Designing a minibinder for the molybdate transport system regulatory protein

The target, a molybdate transport system regulatory protein from Pseudomonadota: MKPKVQFRLRIYRDDSIAIGPGKVALLEAIAETGSISAAARQIGMSYRRAWVLIDETNKALSSPAVTTIAGGSHGGGTALTPVGEQLVKHYRAVENTARVAATADIAALTRLLAP

The starting binder, 65 residues long: SEEEEEEEEEAILDRLFALYLNPDSRAELIAFIEEIRKSGKAQSPELAEMIEQMLANLEAEEKQQ

Predicted structure:
Amino acid sequence: MKPKVQFRLRIYRDDSIAIGPGKVALLEAIAETGSISAAARQIGMSYRRAWVLIDETNKALSSPAVTTIAGGSHGGGTALTPVGEQLVKHYRAVENTARVAATADIAALTRLLAP
Amino acid sequence: SEEEEEEEEEAILDRLFALYLNPDSRAELIAFIEEIRKSGKAQSPELAEMIEQMLANLEAEEKQQ
């Protein structure tokens, strides 16, 4: 059996999460689907939750991560802004760097697991 | 059909999201919400809760002038 390992980085602004795994997953799904409702369905998130996370994300940043696309046939299309794309890109880069740097410690931890 | 009802609700949700995300669309958002409520079309509890939250957020924004 190979254990599953996840890094769940949270960056706080004041006492609330400004950037975290839930928000990033939703942004990625929006980029893939072009629609907030479709993105929510894809990742198993309620529509209300998705709206709250997008609203929080846009308000936490100096400029919005998600914007509307005019005139699309996407059923009220949405897309990531350049800021939103950079947010996702850097978030995933941090996860990868941490996983590589922590390989030995992760292996030591997984050796402690029951068979 | 169930598929047609789900597609209609998703189109409504996506339009609500688009109007909400654009701060220049507040009047259009309110008008659209009023049309949804007057239409008599079925609204899921999730849609109704989301609309109430959007209206509450708009009121809070107005009071922080």

The site is largely helical and includes the target's Ile36, Ser37, Arg41, Tyr47, Arg48, Trp51 and Asp55, with Ser35 and Ser46 in loops and Thr68 on a strand. The binder meets it with its first and third helices. All structures and outcomes here are model predictions, untested by experiment. Each round mutates the running best, initially the starting binder, and is compared with it.

Q: What does Y20R/N57M do? Tyr20, in helix 1, lies against the target's Trp51 and hydrogen-bonds to its Asp55; Asn57, in helix 3, only grazes both.

A: Predicted binding is unchanged, and neither mutation is kept. Both new side chains touch the target's Trp51. Arg20 forms a salt bridge with the target's Asp55 but sits near its Lys59, so attraction and repulsion may cancel.

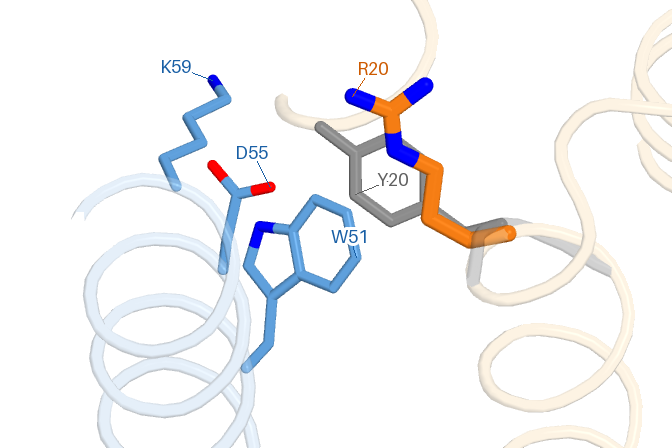
Y20R beside the target's Trp51, Asp55 and Lys59, with the old side chain gray, the new one orange and target residues blue. These views use one predicted model apiece and draw its polar contacts as dashes; only those that persist from model to model count as bonds in the text.

Q: How does E46D/Q53E fare in helix 3? Glu46 rests on the target's Tyr47 and hydrogen-bonds to the backbone of its Tyr47 and Arg48. Gln53 hydrogen-bonds to that arginine and touches the target's Trp51.

A: The pair is predicted to be harmless but no help, and is dropped. The shorter Asp46 makes no lasting contact, while Glu53 forms a salt bridge with the target's Arg48, perhaps offsetting the loss.

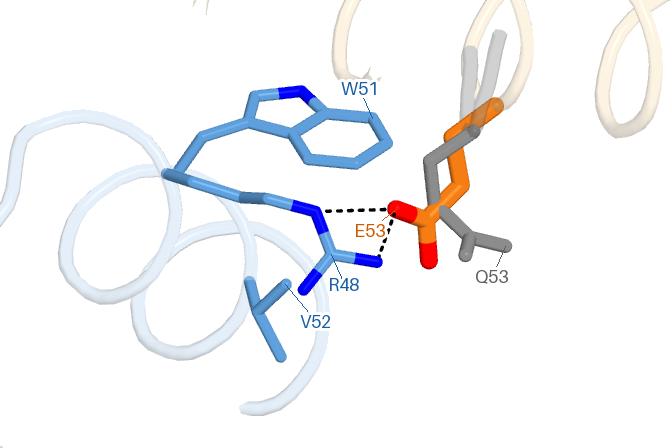
Q53E with the target's Arg48, Trp51 and Val52.

Q: What about F17Y/E46R? Phe17, in helix 1, sits against the target's Ile36 and Trp51, and Glu46 bonds to the target's backbone.

A: This design is less likely to bind, by the model, and is discarded. It has no reliable placement on the target. A hydroxyl may suit the hydrophobic surroundings of position 17 poorly, or Arg46 may be repelled by the target's Arg48; either could be responsible.

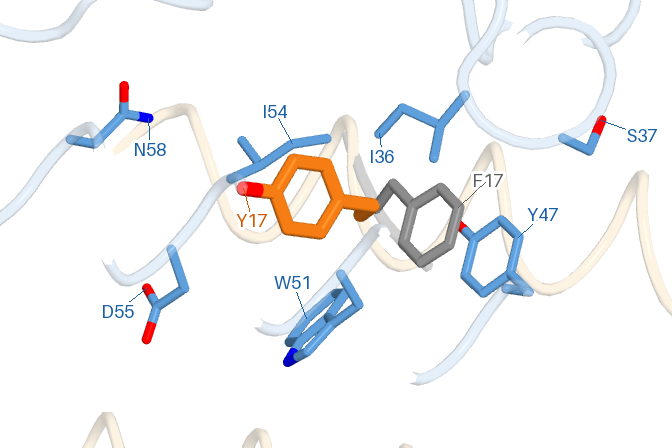
F17Y among the target's Ile36, Tyr47, Trp51 and nearby residues.

Q: What happens with E10A/M50L? Glu10, in helix 1, touches the target's Ser37, forms a salt bridge with its Arg41 and hydrogen-bonds to its Tyr47. Met50, in helix 3, leans on the target's Trp51.

A: Predicted binding is improved, and this becomes the running best. Ala10 gives up the polar bonds, Leu50 keeps the tryptophan contact, and the binder's Asn57 gains a hydrogen bond to the target's Asp55. Alanine favors a helix and leucine is less flexible than methionine, so either might help.

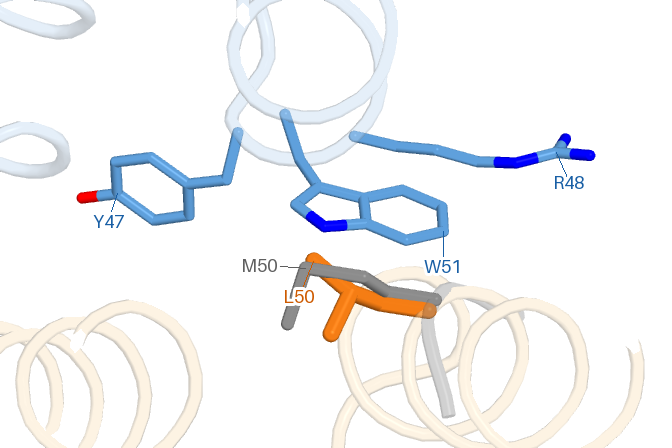
M50L with the target's Tyr47, Arg48 and Trp51.

Q: Where does E46D/E49K lead? Glu46 still bonds to the target's backbone, and Glu49, a helical turn away, now only brushes the target's Arg48.

A: The model predicts no change in binding, so the running best stands. Asp46 has no stable contact, and Lys49 stays at the edge of the interface, which may be why reversing its charge matters little.

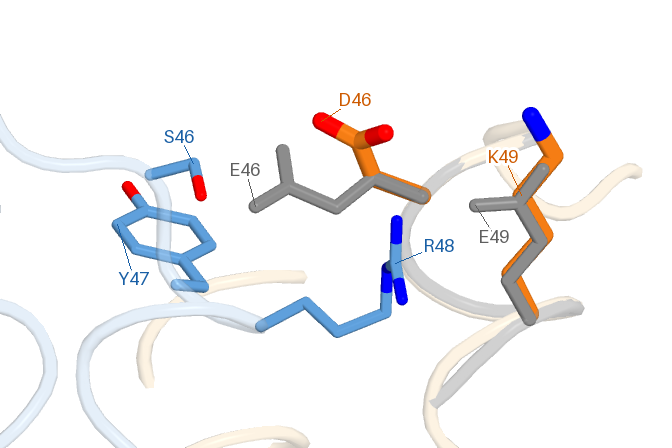
E46D/E49K near the target's Ser46, Tyr47 and Arg48.

Q: And E46D alone, shortening the side chain that bonds to the backbone of the target's Tyr47 and Arg48?

A: Predicted binding is again unchanged, and Glu46 stays. Asp46 touches the target's Tyr47 without the hydrogen bonds, suggesting that they contribute little in this design.

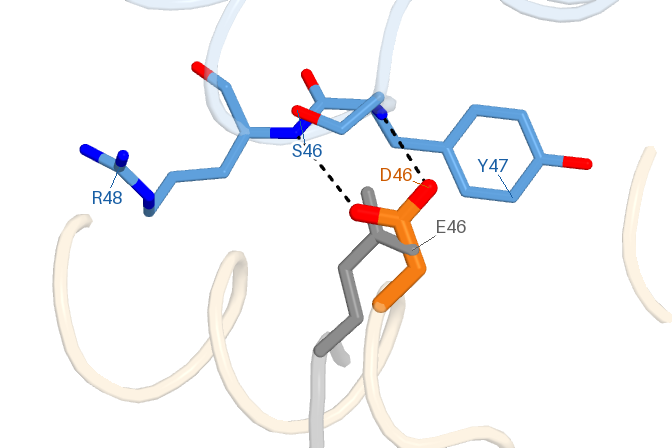
E46D beside the target's Ser46, Tyr47 and Arg48.

Q: What comes of D14L/E49R? Asp14, in helix 1, hydrogen-bonds to the target's Ser35 and to both side chain and backbone of its Ser37. Glu49 skims the target's Arg48.

A: The result is expected to be a far weaker binder and is set aside. The model cannot place it with confidence. Leucine cannot make aspartate's hydrogen bonds, the likelier cause since position 49 tolerated a positive charge earlier, though Arg49 may contribute.

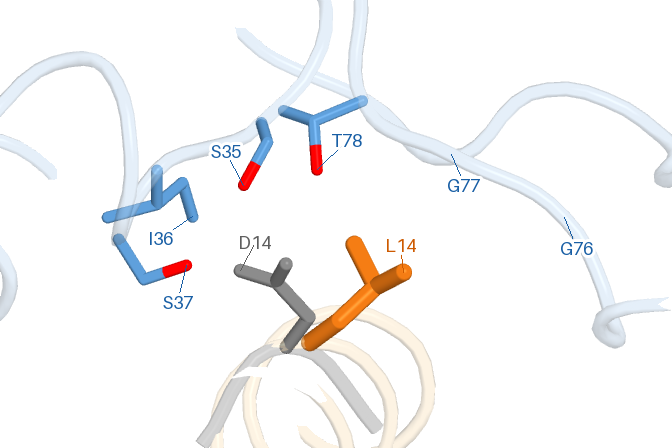
D14L with the target's Ser35, Ile36, Ser37, Gly76, Gly77 and Thr78.

Q: What is the effect of E5Q, early in helix 1, where Glu5 has no regular contact with the target?

A: It is predicted to be harmless, without benefit, and is not kept. Gln5 also stays clear of the target, so the lost charge probably goes unfelt.

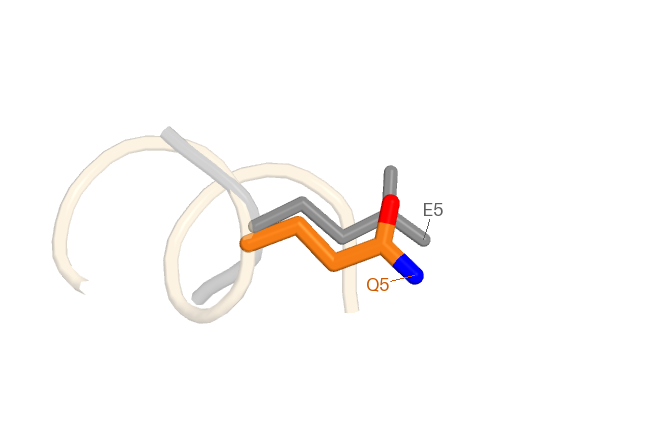
E5Q, with no target residue close enough to be drawn.

Q: How does E8R/L13A turn out? Both are in helix 1, where Glu8 is away from the interface and Leu13 rests against the target's Tyr47.

A: The design is more likely to bind, by the model, and becomes the running best. Arg8 makes no steady contact. Ala13 still touches the target's Tyr47, which the binder's Phe17 now reaches too, and Asp14 settles against the target's Ser37. The smaller side chain may let the helix sit closer, although this round cannot separate the two mutations.

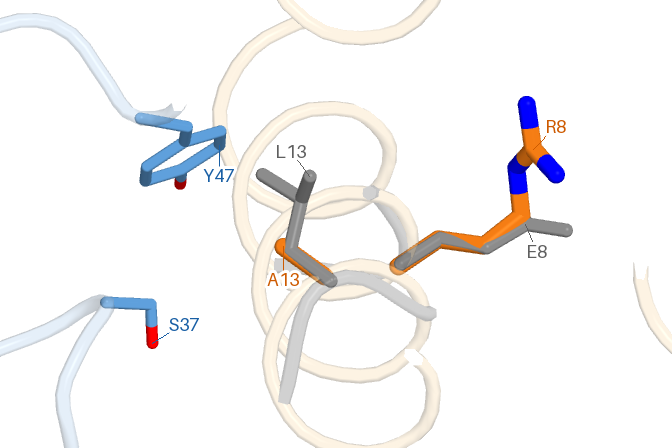
L13A/E8R, with the target's Ser37 and Tyr47.

Q: What follows from D14K/E46L? Asp14 bonds to the target's Ser35 and Ser37, while Glu46 lies along its Ser46 and Tyr47, bonding to the tyrosine's backbone.

A: Predicted binding is greatly reduced, and both mutations are dropped. No dependable bound arrangement emerges. Neither new side chain can accept hydrogen bonds, so two polar anchors are probably lost together.

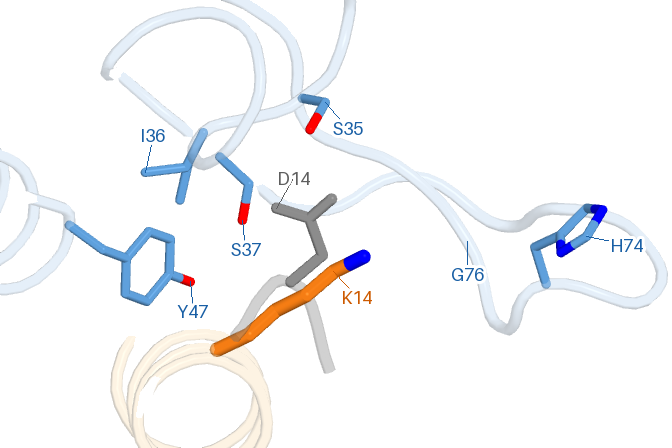
D14K near the target's Ser35, Ile36, Ser37, Tyr47, His74 and Gly76.

Q: What does A13L/E49L bring? Ala13 touches the target's Tyr47, and Glu49 now rests on its Arg48.

A: This pair is predicted to be harmful and is not carried forward. Leu13 still meets the target's Tyr47, but the binder's Phe17 loses it, and Leu49 hardly reaches the target's Arg48. Bulk at position 13 may hold the helix off, though losing the acid at 49 could also matter.

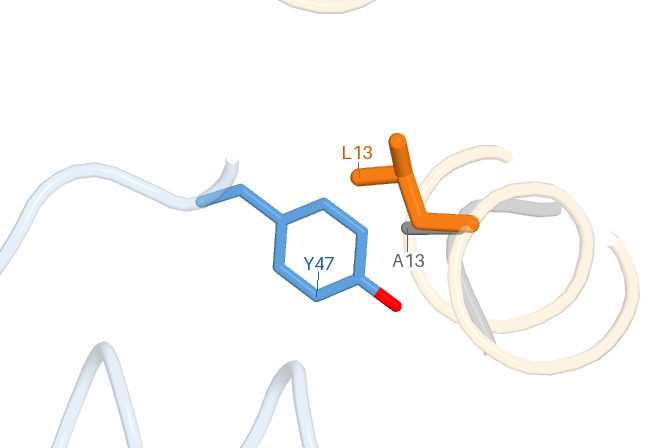
A13L against the target's Tyr47.

Q: And A13L/M54Q, changing the same alanine by the target's Tyr47 along with Met54, which lies on its Trp51 from helix 3?

A: A weaker binder is expected, so the running best holds. Gln54 keeps the tryptophan contact, though with a more polar side chain. The binder's Phe17 again loses the target's Tyr47, which points toward Leu13 as a shared cause without clearing Gln54.

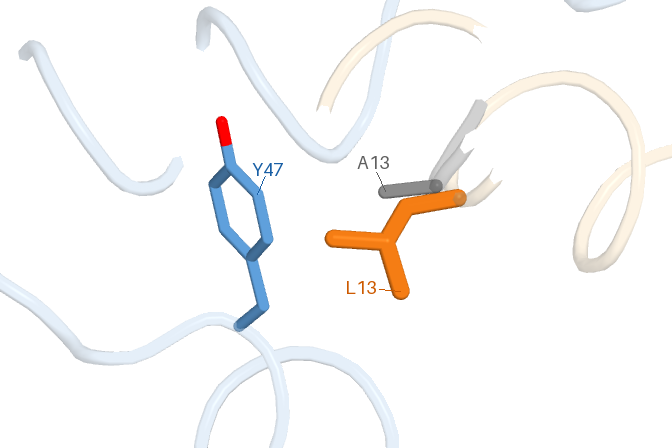
A13L next to the target's Tyr47.

Q: What does L21A/Q53E change? Leu21, in helix 1, contacts the target's Thr68, and Gln53 lies across its Arg48, Trp51 and Val52.

A: Predicted binding stays about level, and neither mutation is adopted. Ala21 scarcely reaches the threonine, while Glu53 forms a salt bridge with the target's Arg48. The effects may cancel, or both may be small.

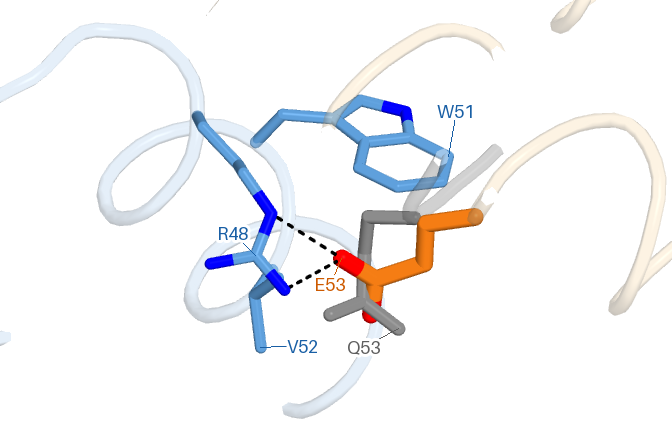
Q53E alongside the target's Arg48, Trp51 and Val52.

Q: How does E46D fare on the present running best, where Glu46 touches the target's Ser46 and Tyr47 and bonds to the tyrosine's backbone?

A: Here it is predicted to be helpful, and it joins the running best. Asp46 makes the same contacts as Glu46, so they do not explain the gain. It was neutral before E8R/L13A; perhaps the fit has since shifted enough for a shorter, less flexible acid to reach the backbone.

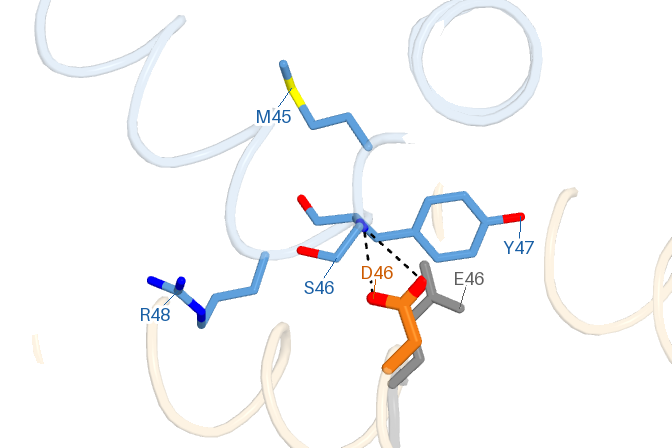
E46D with the target's Met45, Ser46, Tyr47 and Arg48.

Q: What about Q53E/N57V? Gln53 touches the target's Arg48 and Val52, and Asn57 hydrogen-bonds to its Asp55.

A: The design is about as likely to bind, by the model, and is not kept. Both new side chains lie against the target's Trp51, and Glu53 forms no salt bridge this time. The binder's Tyr20 takes over the hydrogen bond to the target's Asp55, possibly compensating.

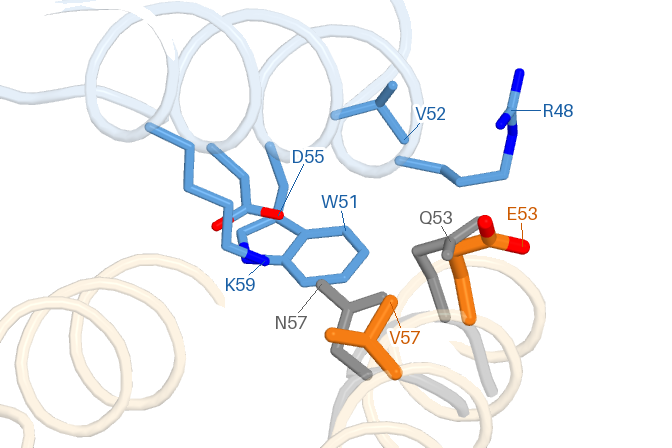
Q53E/N57V with the target's Arg48, Trp51, Val52, Asp55 and Lys59.

Q: What does A56K/N57V do? Ala56, in helix 3, has no consistent target contact, and Asn57 bonds to the target's Asp55.

A: Predicted binding is unchanged, as is the running best. Lys56 stays off the target, Val57 meets its Trp51, and the binder's Tyr20 again bonds to its Asp55, apparently an even trade.

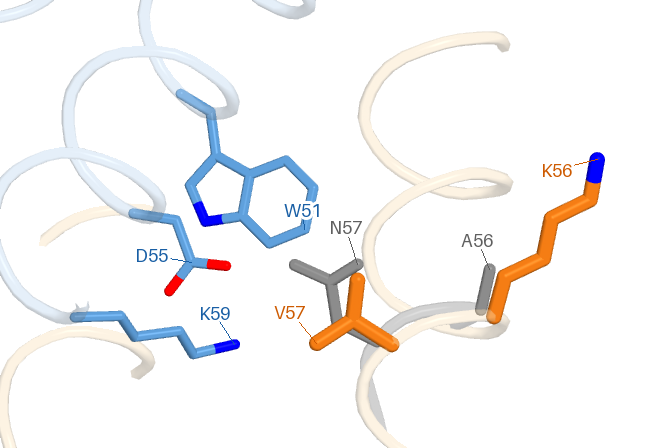
N57V/A56K near the target's Trp51, Asp55 and Lys59.

Q: What happens with F17I, where Phe17 spans the target's Ile36, Tyr47 and Trp51?

A: Predicted binding is reduced, and Phe17 stays. Ile17 keeps the target's Ile36 and Trp51 but misses its Tyr47. Hydrophobicity alone seems insufficient; the broad ring probably fills this space better.

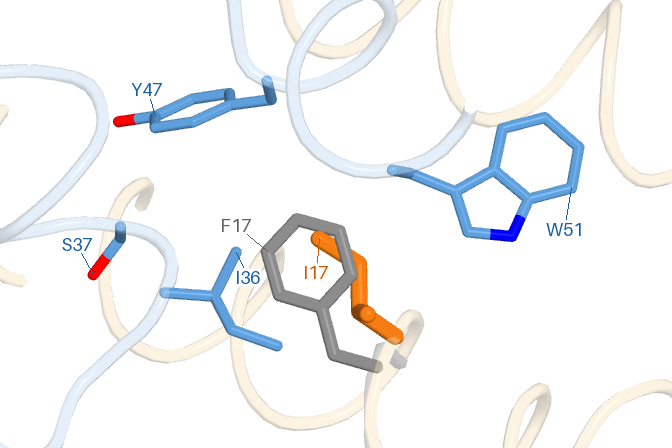
F17I among the target's Ile36, Ser37, Tyr47 and Trp51.

The overall best carries E8R/E10A/L13A/E46D/M50L. It has a confidently modelled interface and is expected to be a far stronger binder than the start.

Its sequence: SEEEEEEREAAIADRLFALYLNPDSRAELIAFIEEIRKSGKAQSPDLAELIEQMLANLEAEEKQQ

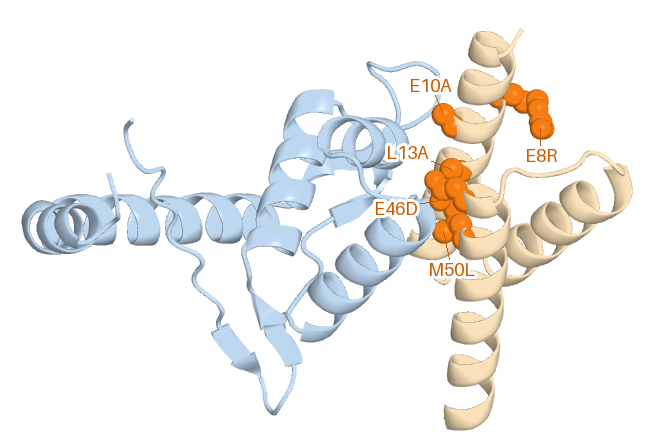
The final complex, with the target pale blue, the binder pale orange and side chains that differ from the start as orange spheres.

Q: What does this target want from a binder?

A: The predictions favor a hydrophobic core around the target's Tyr47 and Trp51. The binder's Phe17 bridges these and the target's Ile36, while Tyr20, Leu21, Leu50 and Met54 surround the tryptophan. A small residue at binder position 13 appears to let Phe17 reach the tyrosine.

They also favor two short acids on the binder: Asp14, bonding to the target's Ser35 and Ser37, and Asp46, bonding to its Tyr47 backbone. Aspartate's advantage over glutamate at 46 appears only once E8R/L13A is present. Binder positions 5, 53, 56 and 57 tolerate the changes tried, and designs adding salt bridges at 20 or 53 show no predicted gain.

The predictions argue against isoleucine at binder position 17. They also disfavor tyrosine there, leucine at 13, and hydrophobic or positive residues at 14 and 46, although each of these was changed only alongside another mutation.